User: A tryptophan sits on a helix at the binding site of my target, the Link domain of bovine aggrecan core protein. How does this 94-residue minibinder meet it?

Target: EVFYATSPEKFTFQEAANECRRLGARLATTGQLYLAWQGGMDMCSAGWLADRSVRYPISKARPNCGGNLLGVRTVYLHANQTGYPDPSSRYDAICYT

Starting binder: SRAERRRRRLFRLHKGLMLRLAANIRKNPKFLDQNFPPEEMANILADLPAEDAIRLLDIFRRELASLSPEWRRKARNLVERSKRVIIARARARQ

The two are predicted to dock like this:
Amino acid sequence: EVFYATSPEKFTFQEAANECRRLGARLATTGQLYLAWQGGMDMCSAGWLADRSVRYPISKARPNCGGNLLGVRTVYLHANQTGYPDPSSRYDAICYT
Amino acid sequence: SRAERRRRRLFRLHKGLMLRLAANIRKNPKFLDQNFPPEEMANILADLPAEDAIRLLDIFRRELASLSPEWRRKARNLVERSKRVIIARARARQ
Repeated sequence: EVFYATSPEKFTFQEAANECRRLGARLATTGQLYLAWQGGMDMCSAGWLADRSVRYPISKARPNCGGNLLGVRTVYLHANQTGYPDPSSRYDAICYT
Repeated sequence: SRAERRRRRLFRLHKGLMLRLAANIRKNPKFLDQNFPPEEMANILADLPAEDAIRLLDIFRRELASLSPEWRRKARNLVERSKRVIIARARARQ
């Protein structure tokens, strides 16, 4: 099962990994998130994955979330964005049990 | 065996995923340019044996045969690049 963990200040990469472990889980892999998206997961919030990427799953197109594109989105909306932000950046945690 | 059942289940799940990704691309081919950074497809298929992942990439490419020639070329390039990454990773594990 893939699920989001969040906090008011979000998490650095290491904090996200720690938070998933605290919840009895681990950071999800990219493949696990894609399968959750196939199953209908839709979340307008970017979260850390085990490969140090930051992604969010969009199953319902809307302009404020991934533009009009469905899928597991990355932060390619800006020039020079790689989808692998600095590990000190803060996002939600995407966990897997 | 239990391991063989798990391998077949993973293959079925990822086949469904490849078919859905292909359907999304048929609706909006720009998805090929915008949502597949290097190594993305290899990462999506990382839990599968390399031979299974390669078979699924061939299925994915076939599902895109109706695209225009420009988009078909981009899909072919994505698949070929993904296969190279998968093969390289499998060789590194030996």

Expert: Every structure and binding effect here is a computer prediction, not a measurement. That tryptophan, target Trp37, shares its helix with Tyr34, Leu35 and Gln38. Binder Leu17, Arg20, Leu21 and Asn24 lie against this patch. The binder's second helix reaches target Leu69, Leu70 and Arg73. From its third, Ile44 touches target Tyr34, while Glu40 hydrogen-bonds to that tyrosine and forms a salt bridge with target Arg55. Each binder mutant is built on and compared with the best design so far, the reference.

User: What happens with histidine 14 to tyrosine plus asparagine 43 to glutamate?

Expert: The modelled interface improves greatly, and this mutant becomes the reference. In the binder's first helix, histidine only grazes target Leu35, whereas the larger tyrosine rests on Gly31 and Leu35. Binder Glu43 keeps the contact with target Thr30 and adds Asp51, despite their like charges. Binder Leu13 also gains target Leu35, and binder Asp47 hydrogen-bonds to target Thr29. Better coverage of Leu35 may help, but neither mutation is isolated.

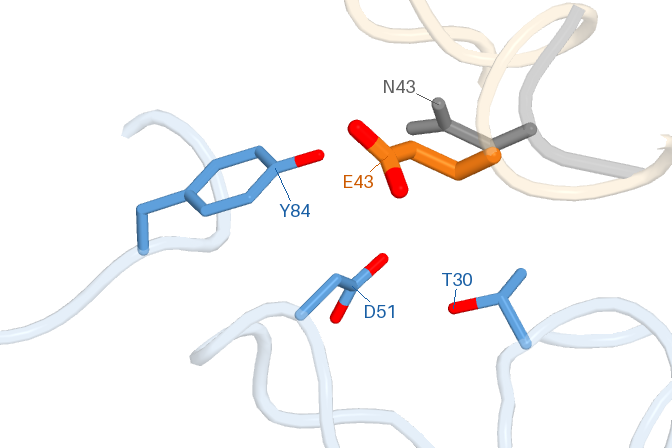
Asparagine 43 to glutamate, with the old side chain gray, the new one orange, and target Thr30, Asp51 and Tyr84 blue. Dashes in these pictures mark polar contacts in a single prediction; some don't hold up in repeat predictions, and the text doesn't count them.

User: And isoleucine 44 to valine?

Expert: It is predicted to be neutral, so the reference stays. The shorter valine still reaches target Tyr34.

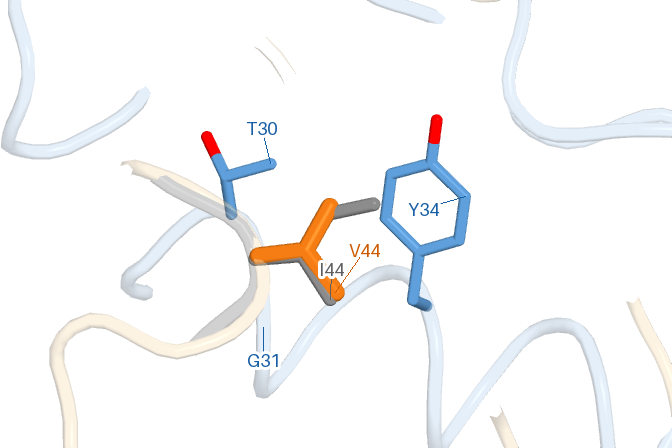
Isoleucine 44 to valine, beside target Thr30, Gly31 and Tyr34.

User: What about glutamate 43 to alanine with isoleucine 44 to leucine?

Expert: Computed binding holds level, and neither is kept. Alanine retains target Thr30 while shedding both the contact and the like-charge pairing with Asp51. Leucine takes over against target Tyr34.

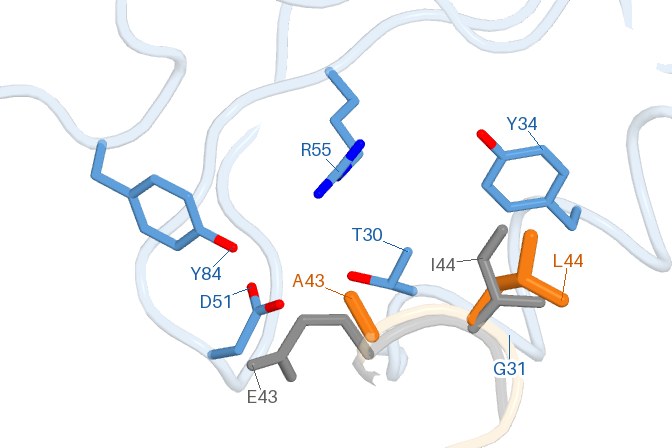
Glutamate 43 to alanine and isoleucine 44 to leucine, near target Thr30, Tyr34 and Asp51.

User: How does asparagine 35 to glutamate fare?

Expert: The modelled interface is about as good as before, leaving the reference in place. This second-helix position already touches target Arg73, and adding a salt bridge to it brings no evident gain.

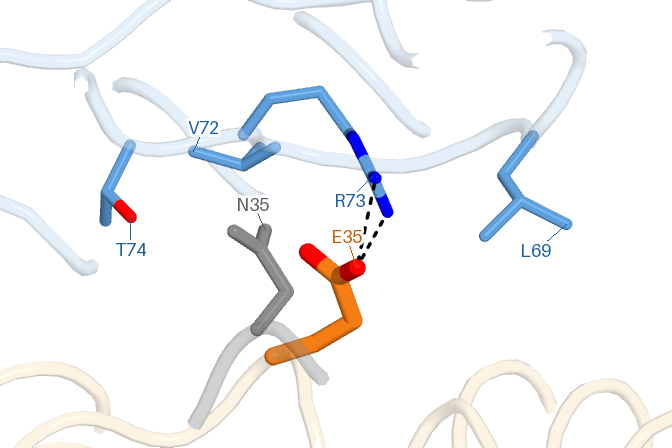
Asparagine 35 to glutamate, near target Val72 and Arg73.

User: Suppose we combine leucine 13 to tyrosine, tyrosine 14 to asparagine, leucine 17 to asparagine and glutamate 40 to phenylalanine?

Expert: Computed binding goes down sharply, and the mutant is dropped. In the reference, the first three positions cover target Leu35, and binder Leu17 also spans target Tyr34, Trp37 and Gln38. Small polar asparagines plausibly suit that largely hydrophobic surface poorly. However, the mutant cannot be placed reliably, so its contacts are unknown, and no single mutation can be blamed.

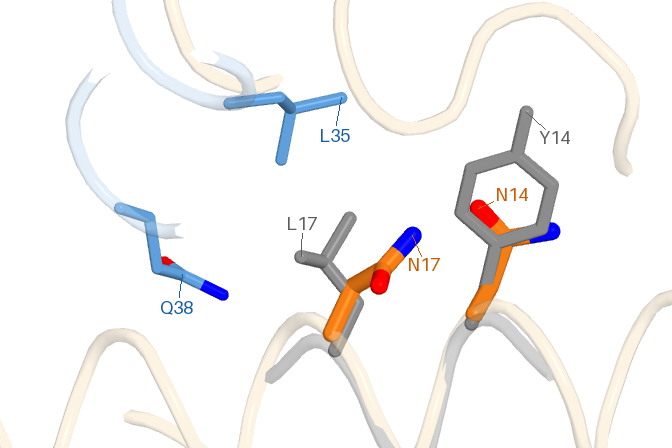
Leucine 17 to asparagine and tyrosine 14 to asparagine, near target Leu35 and Gln38, with the old binder laid onto the new pose.

User: What of glutamate 40 to leucine with glutamate 43 to asparagine?

Expert: The pair is predicted to be deleterious and is set aside. Leucine loses the hydrogen bond to target Tyr34 and the salt bridge to Arg55, and hardly reaches either. Binder Asn43 hydrogen-bonds to target Asp51 and Tyr84, apparently without making up the difference here.

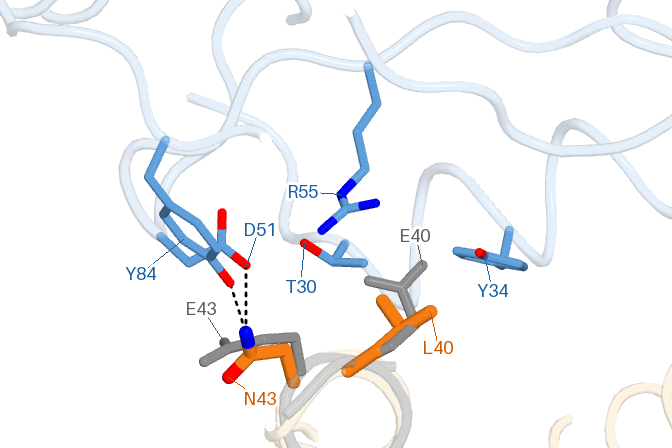
Glutamate 40 to leucine and glutamate 43 to asparagine, among target Tyr34, Asp51, Arg55 and Tyr84.

User: And leucine 13 to glutamine with arginine 61 to glutamate?

Expert: Computed binding hardly moves, so the reference stands. Glutamine lies against target Leu35 as leucine does. Position 61, in the binder's fourth helix, has no lasting target contact either way.

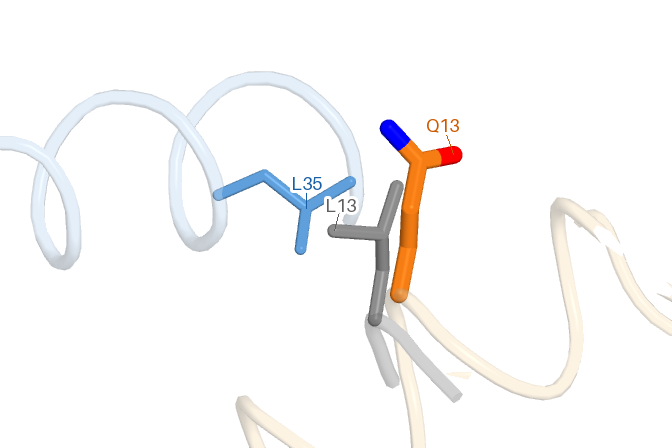
Leucine 13 to glutamine, beside target Leu35.

User: How about arginine 20 to lysine, proline 37 to aspartate, glutamate 40 to leucine and glutamate 43 to asparagine?

Expert: Together they are predicted to be neutral and are not kept. Binder Leu40 and Asn43 trade polar bonds as before. Lysine touches target Gln38 as well as Trp37, while the aspartate, in a binder loop, finds no steady partner. These two additions seem to offset the deleterious pair, though the contacts don't clearly show how.

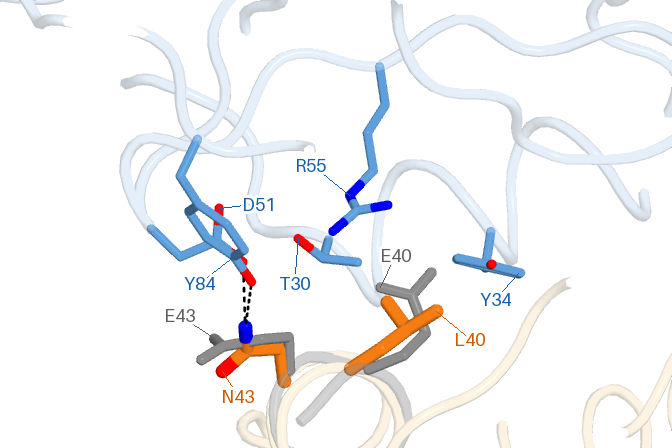
Glutamate 40 to leucine and glutamate 43 to asparagine, near target Thr30, Asp51, Arg55 and Tyr84.

User: What does leucine 13 to glutamine do alongside isoleucine 44 to methionine?

Expert: The modelled interface neither improves nor deteriorates, and the reference remains. Glutamine again keeps target Leu35, and methionine keeps Tyr34.

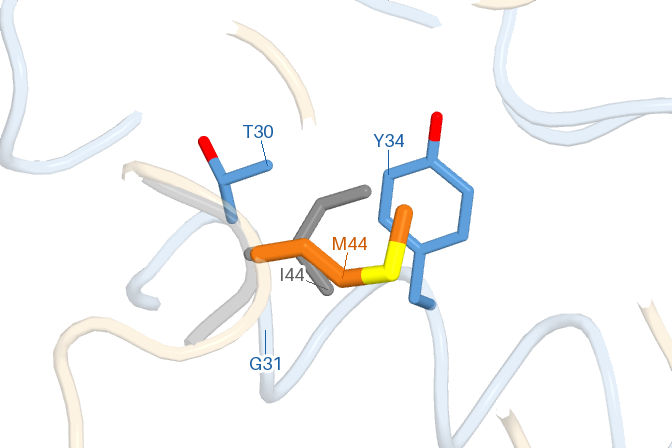
Isoleucine 44 to methionine, beside target Thr30, Gly31 and Tyr34.

User: And arginine 20 to phenylalanine?

Expert: Computed binding goes up, making this the new reference. Arginine touches only target Trp37, whereas phenylalanine lies against both Trp37 and Gln38. Binder Phe31 also gains that tryptophan as binder Leu17 loses it. An aromatic ring probably matches the broad indole better than a flexible, charged chain does.

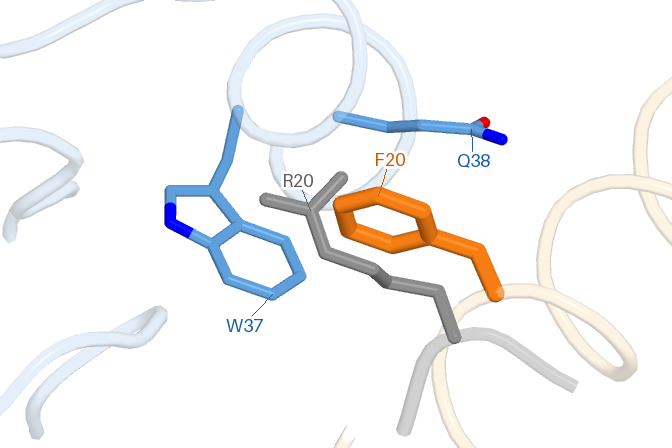
Arginine 20 to phenylalanine, beside target Trp37 and Gln38.

User: What comes of leucine 13 to lysine, glutamine 34 to glutamate, isoleucine 44 to valine and alanine 88 to glutamate?

Expert: The modelled interface deteriorates, so none carries forward. Lysine only brushes target Leu35. Binder Glu34 keeps target Leu69 but loses a backbone hydrogen bond to Arg73, and binder Asn35 loses its bond to the target Leu70 backbone. Valine still meets target Tyr34, and binder position 88 stays off the interface. Looser packing on Leu35 may contribute, but the effects cannot be separated.

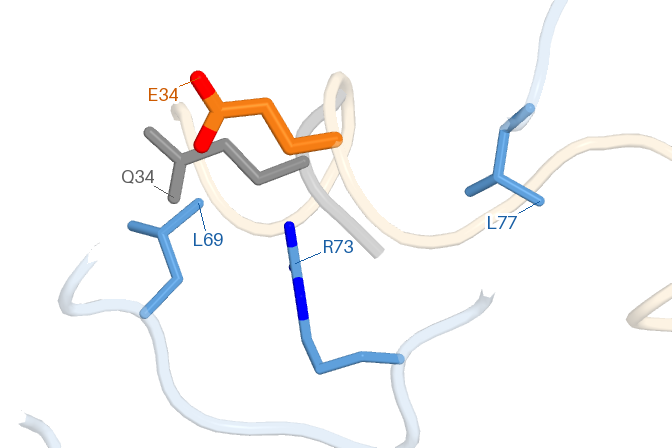
Glutamine 34 to glutamate, near target Leu69, Arg73 and Leu77.

User: What about asparagine 35 to methionine?

Expert: This is predicted to be deleterious and is discarded. In the current reference, asparagine hydrogen-bonds to target Arg73 and the Leu70 backbone. Methionine gives up both and leans on target Trp37. Since glutamate is tolerated, the position seems to prefer a polar partner for Arg73.

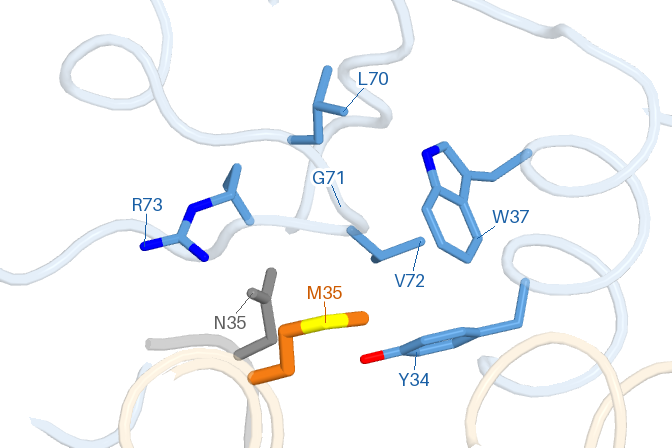
Asparagine 35 to methionine, among target Trp37, Leu70 and Arg73.

User: And glutamate 40 to isoleucine with glutamate 43 to aspartate?

Expert: Computed binding stays about the same, and the reference is unchanged. Isoleucine touches target Tyr34 but loses the hydrogen bond and salt bridge. Binder Asp43 now pairs with target Arg55 and hydrogen-bonds to Tyr84, which may compensate.

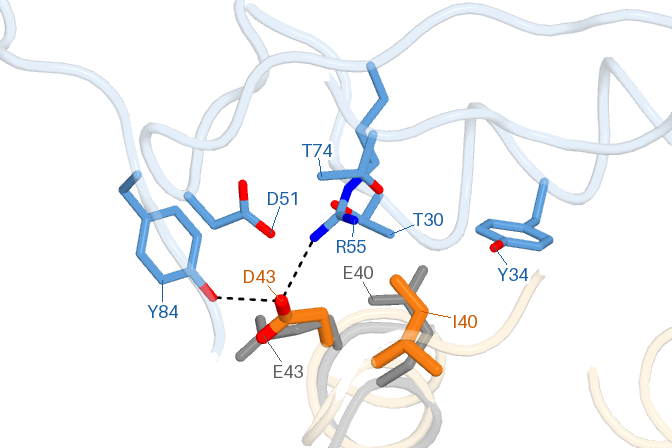
Glutamate 40 to isoleucine and glutamate 43 to aspartate, near target Tyr34, Arg55 and Tyr84.

User: How do asparagine 24 to arginine, glutamine 34 to glutamate, proline 37 to threonine and glutamate 40 to isoleucine fare?

Expert: The modelled interface improves slightly, and all four enter the reference. Arginine skims target Trp37 and Leu70, glutamate preserves glutamine's contacts, threonine loses proline's contact with target Leu77, and isoleucine gives up the polar bonds to target Tyr34 and Arg55. Elsewhere, binder Phe36 gains target Tyr34, and binder Glu43 hydrogen-bonds to target Tyr84. The mutated residues' own contacts don't explain the gain.

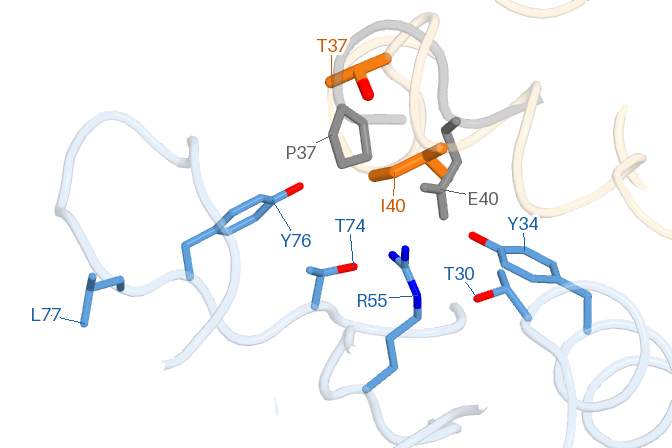
Glutamate 40 to isoleucine and proline 37 to threonine, near target Tyr34, Arg55, Tyr76 and Leu77.

User: What does glutamate 43 to arginine do?

Expert: The charge reversal is predicted to be neutral and is not adopted. Arginine forms a salt bridge with target Asp51 and bonds to its backbone, but loses target Tyr84 and sits near the positive Arg55. With both charges nearby, it probably exchanges one repulsion for another.

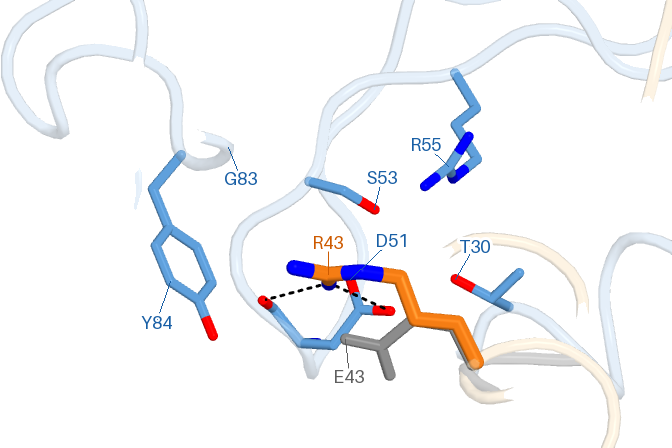
Glutamate 43 to arginine, among target Asp51, Arg55 and Tyr84.

User: And glutamate 34 to lysine?

Expert: Computed binding is essentially unchanged, so glutamate stays. Both residues touch target Leu69 and bond to Arg73 through the binder's backbone, which needs no particular side-chain charge.

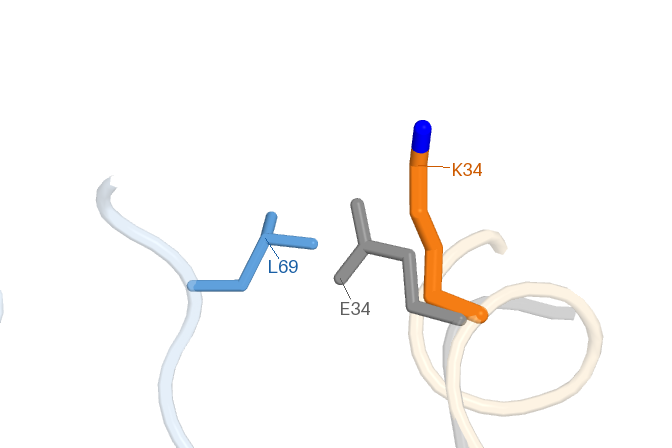
Glutamate 34 to lysine, beside target Leu69.

User: What about leucine 21 to isoleucine, isoleucine 44 to valine, asparagine 77 to aspartate and alanine 88 to glutamate?

Expert: This mutant is predicted to be neutral, and the reference holds. Binder Ile21 has a looser contact with target Trp37 than leucine does, while valine retains Tyr34. The other two, in the binder's fifth helix, make no stable target contact.

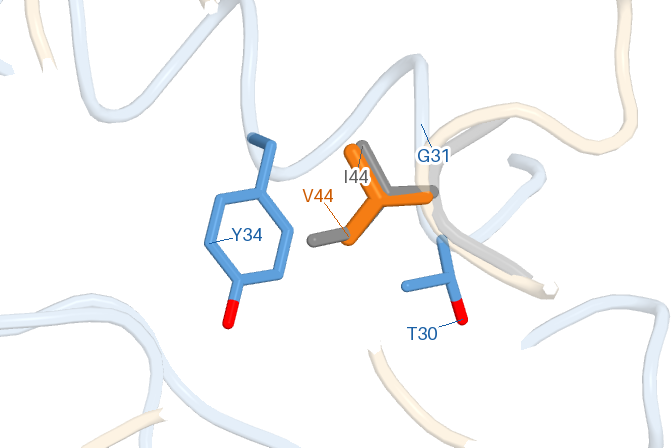
Isoleucine 44 to valine, near target Thr30, Gly31 and Tyr34.

User: Which design is best overall?

Expert: The current reference, whose predicted interface is confident and far better than the start's. It carries Tyr14, Phe20, Arg24, Glu34, Thr37, Ile40 and Glu43.

Final binder: SRAERRRRRLFRLYKGLMLFLAARIRKNPKFLDENFTPEIMAEILADLPAEDAIRLLDIFRRELASLSPEWRRKARNLVERSKRVIIARARARQ

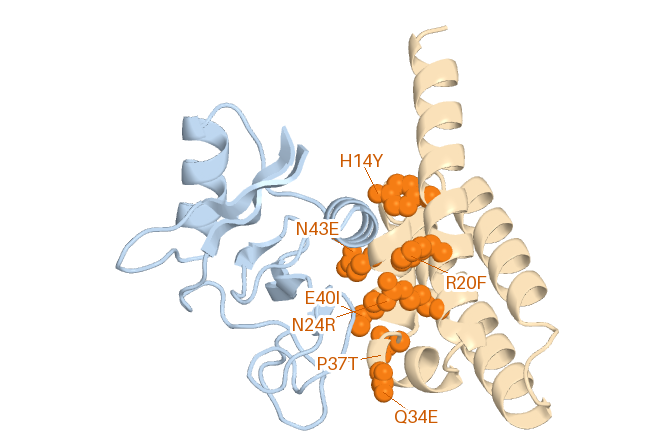
The final complex, target pale blue and binder pale orange, with side chains that differ from the start as orange spheres.

User: So what does this target want from a binder?

Expert: The predictions favor hydrophobic and aromatic cover for the target helix bearing Tyr34, Leu35 and Trp37. Binder Phe20 has the clearest support, while Tyr14 is supported only jointly with Glu43. Binder Leu13, Leu17, Leu21, Phe31 and Phe36 complete that cover, along with position 44, where several nonpolar side chains serve.

Around it, they favor a polar residue at binder position 35 facing target Arg73, and the best design has binder Asp47 bonded to target Thr29. Binder positions 34 and 43 accept either charge, and whether Glu40 can go seems to depend on the accompanying mutations. Extra salt bridges alone bring no predicted gain. The predictions argue against methionine at binder position 35 and, less certainly because those mutations come in groups, against lysine at 13 or small polar residues at 14 and 17.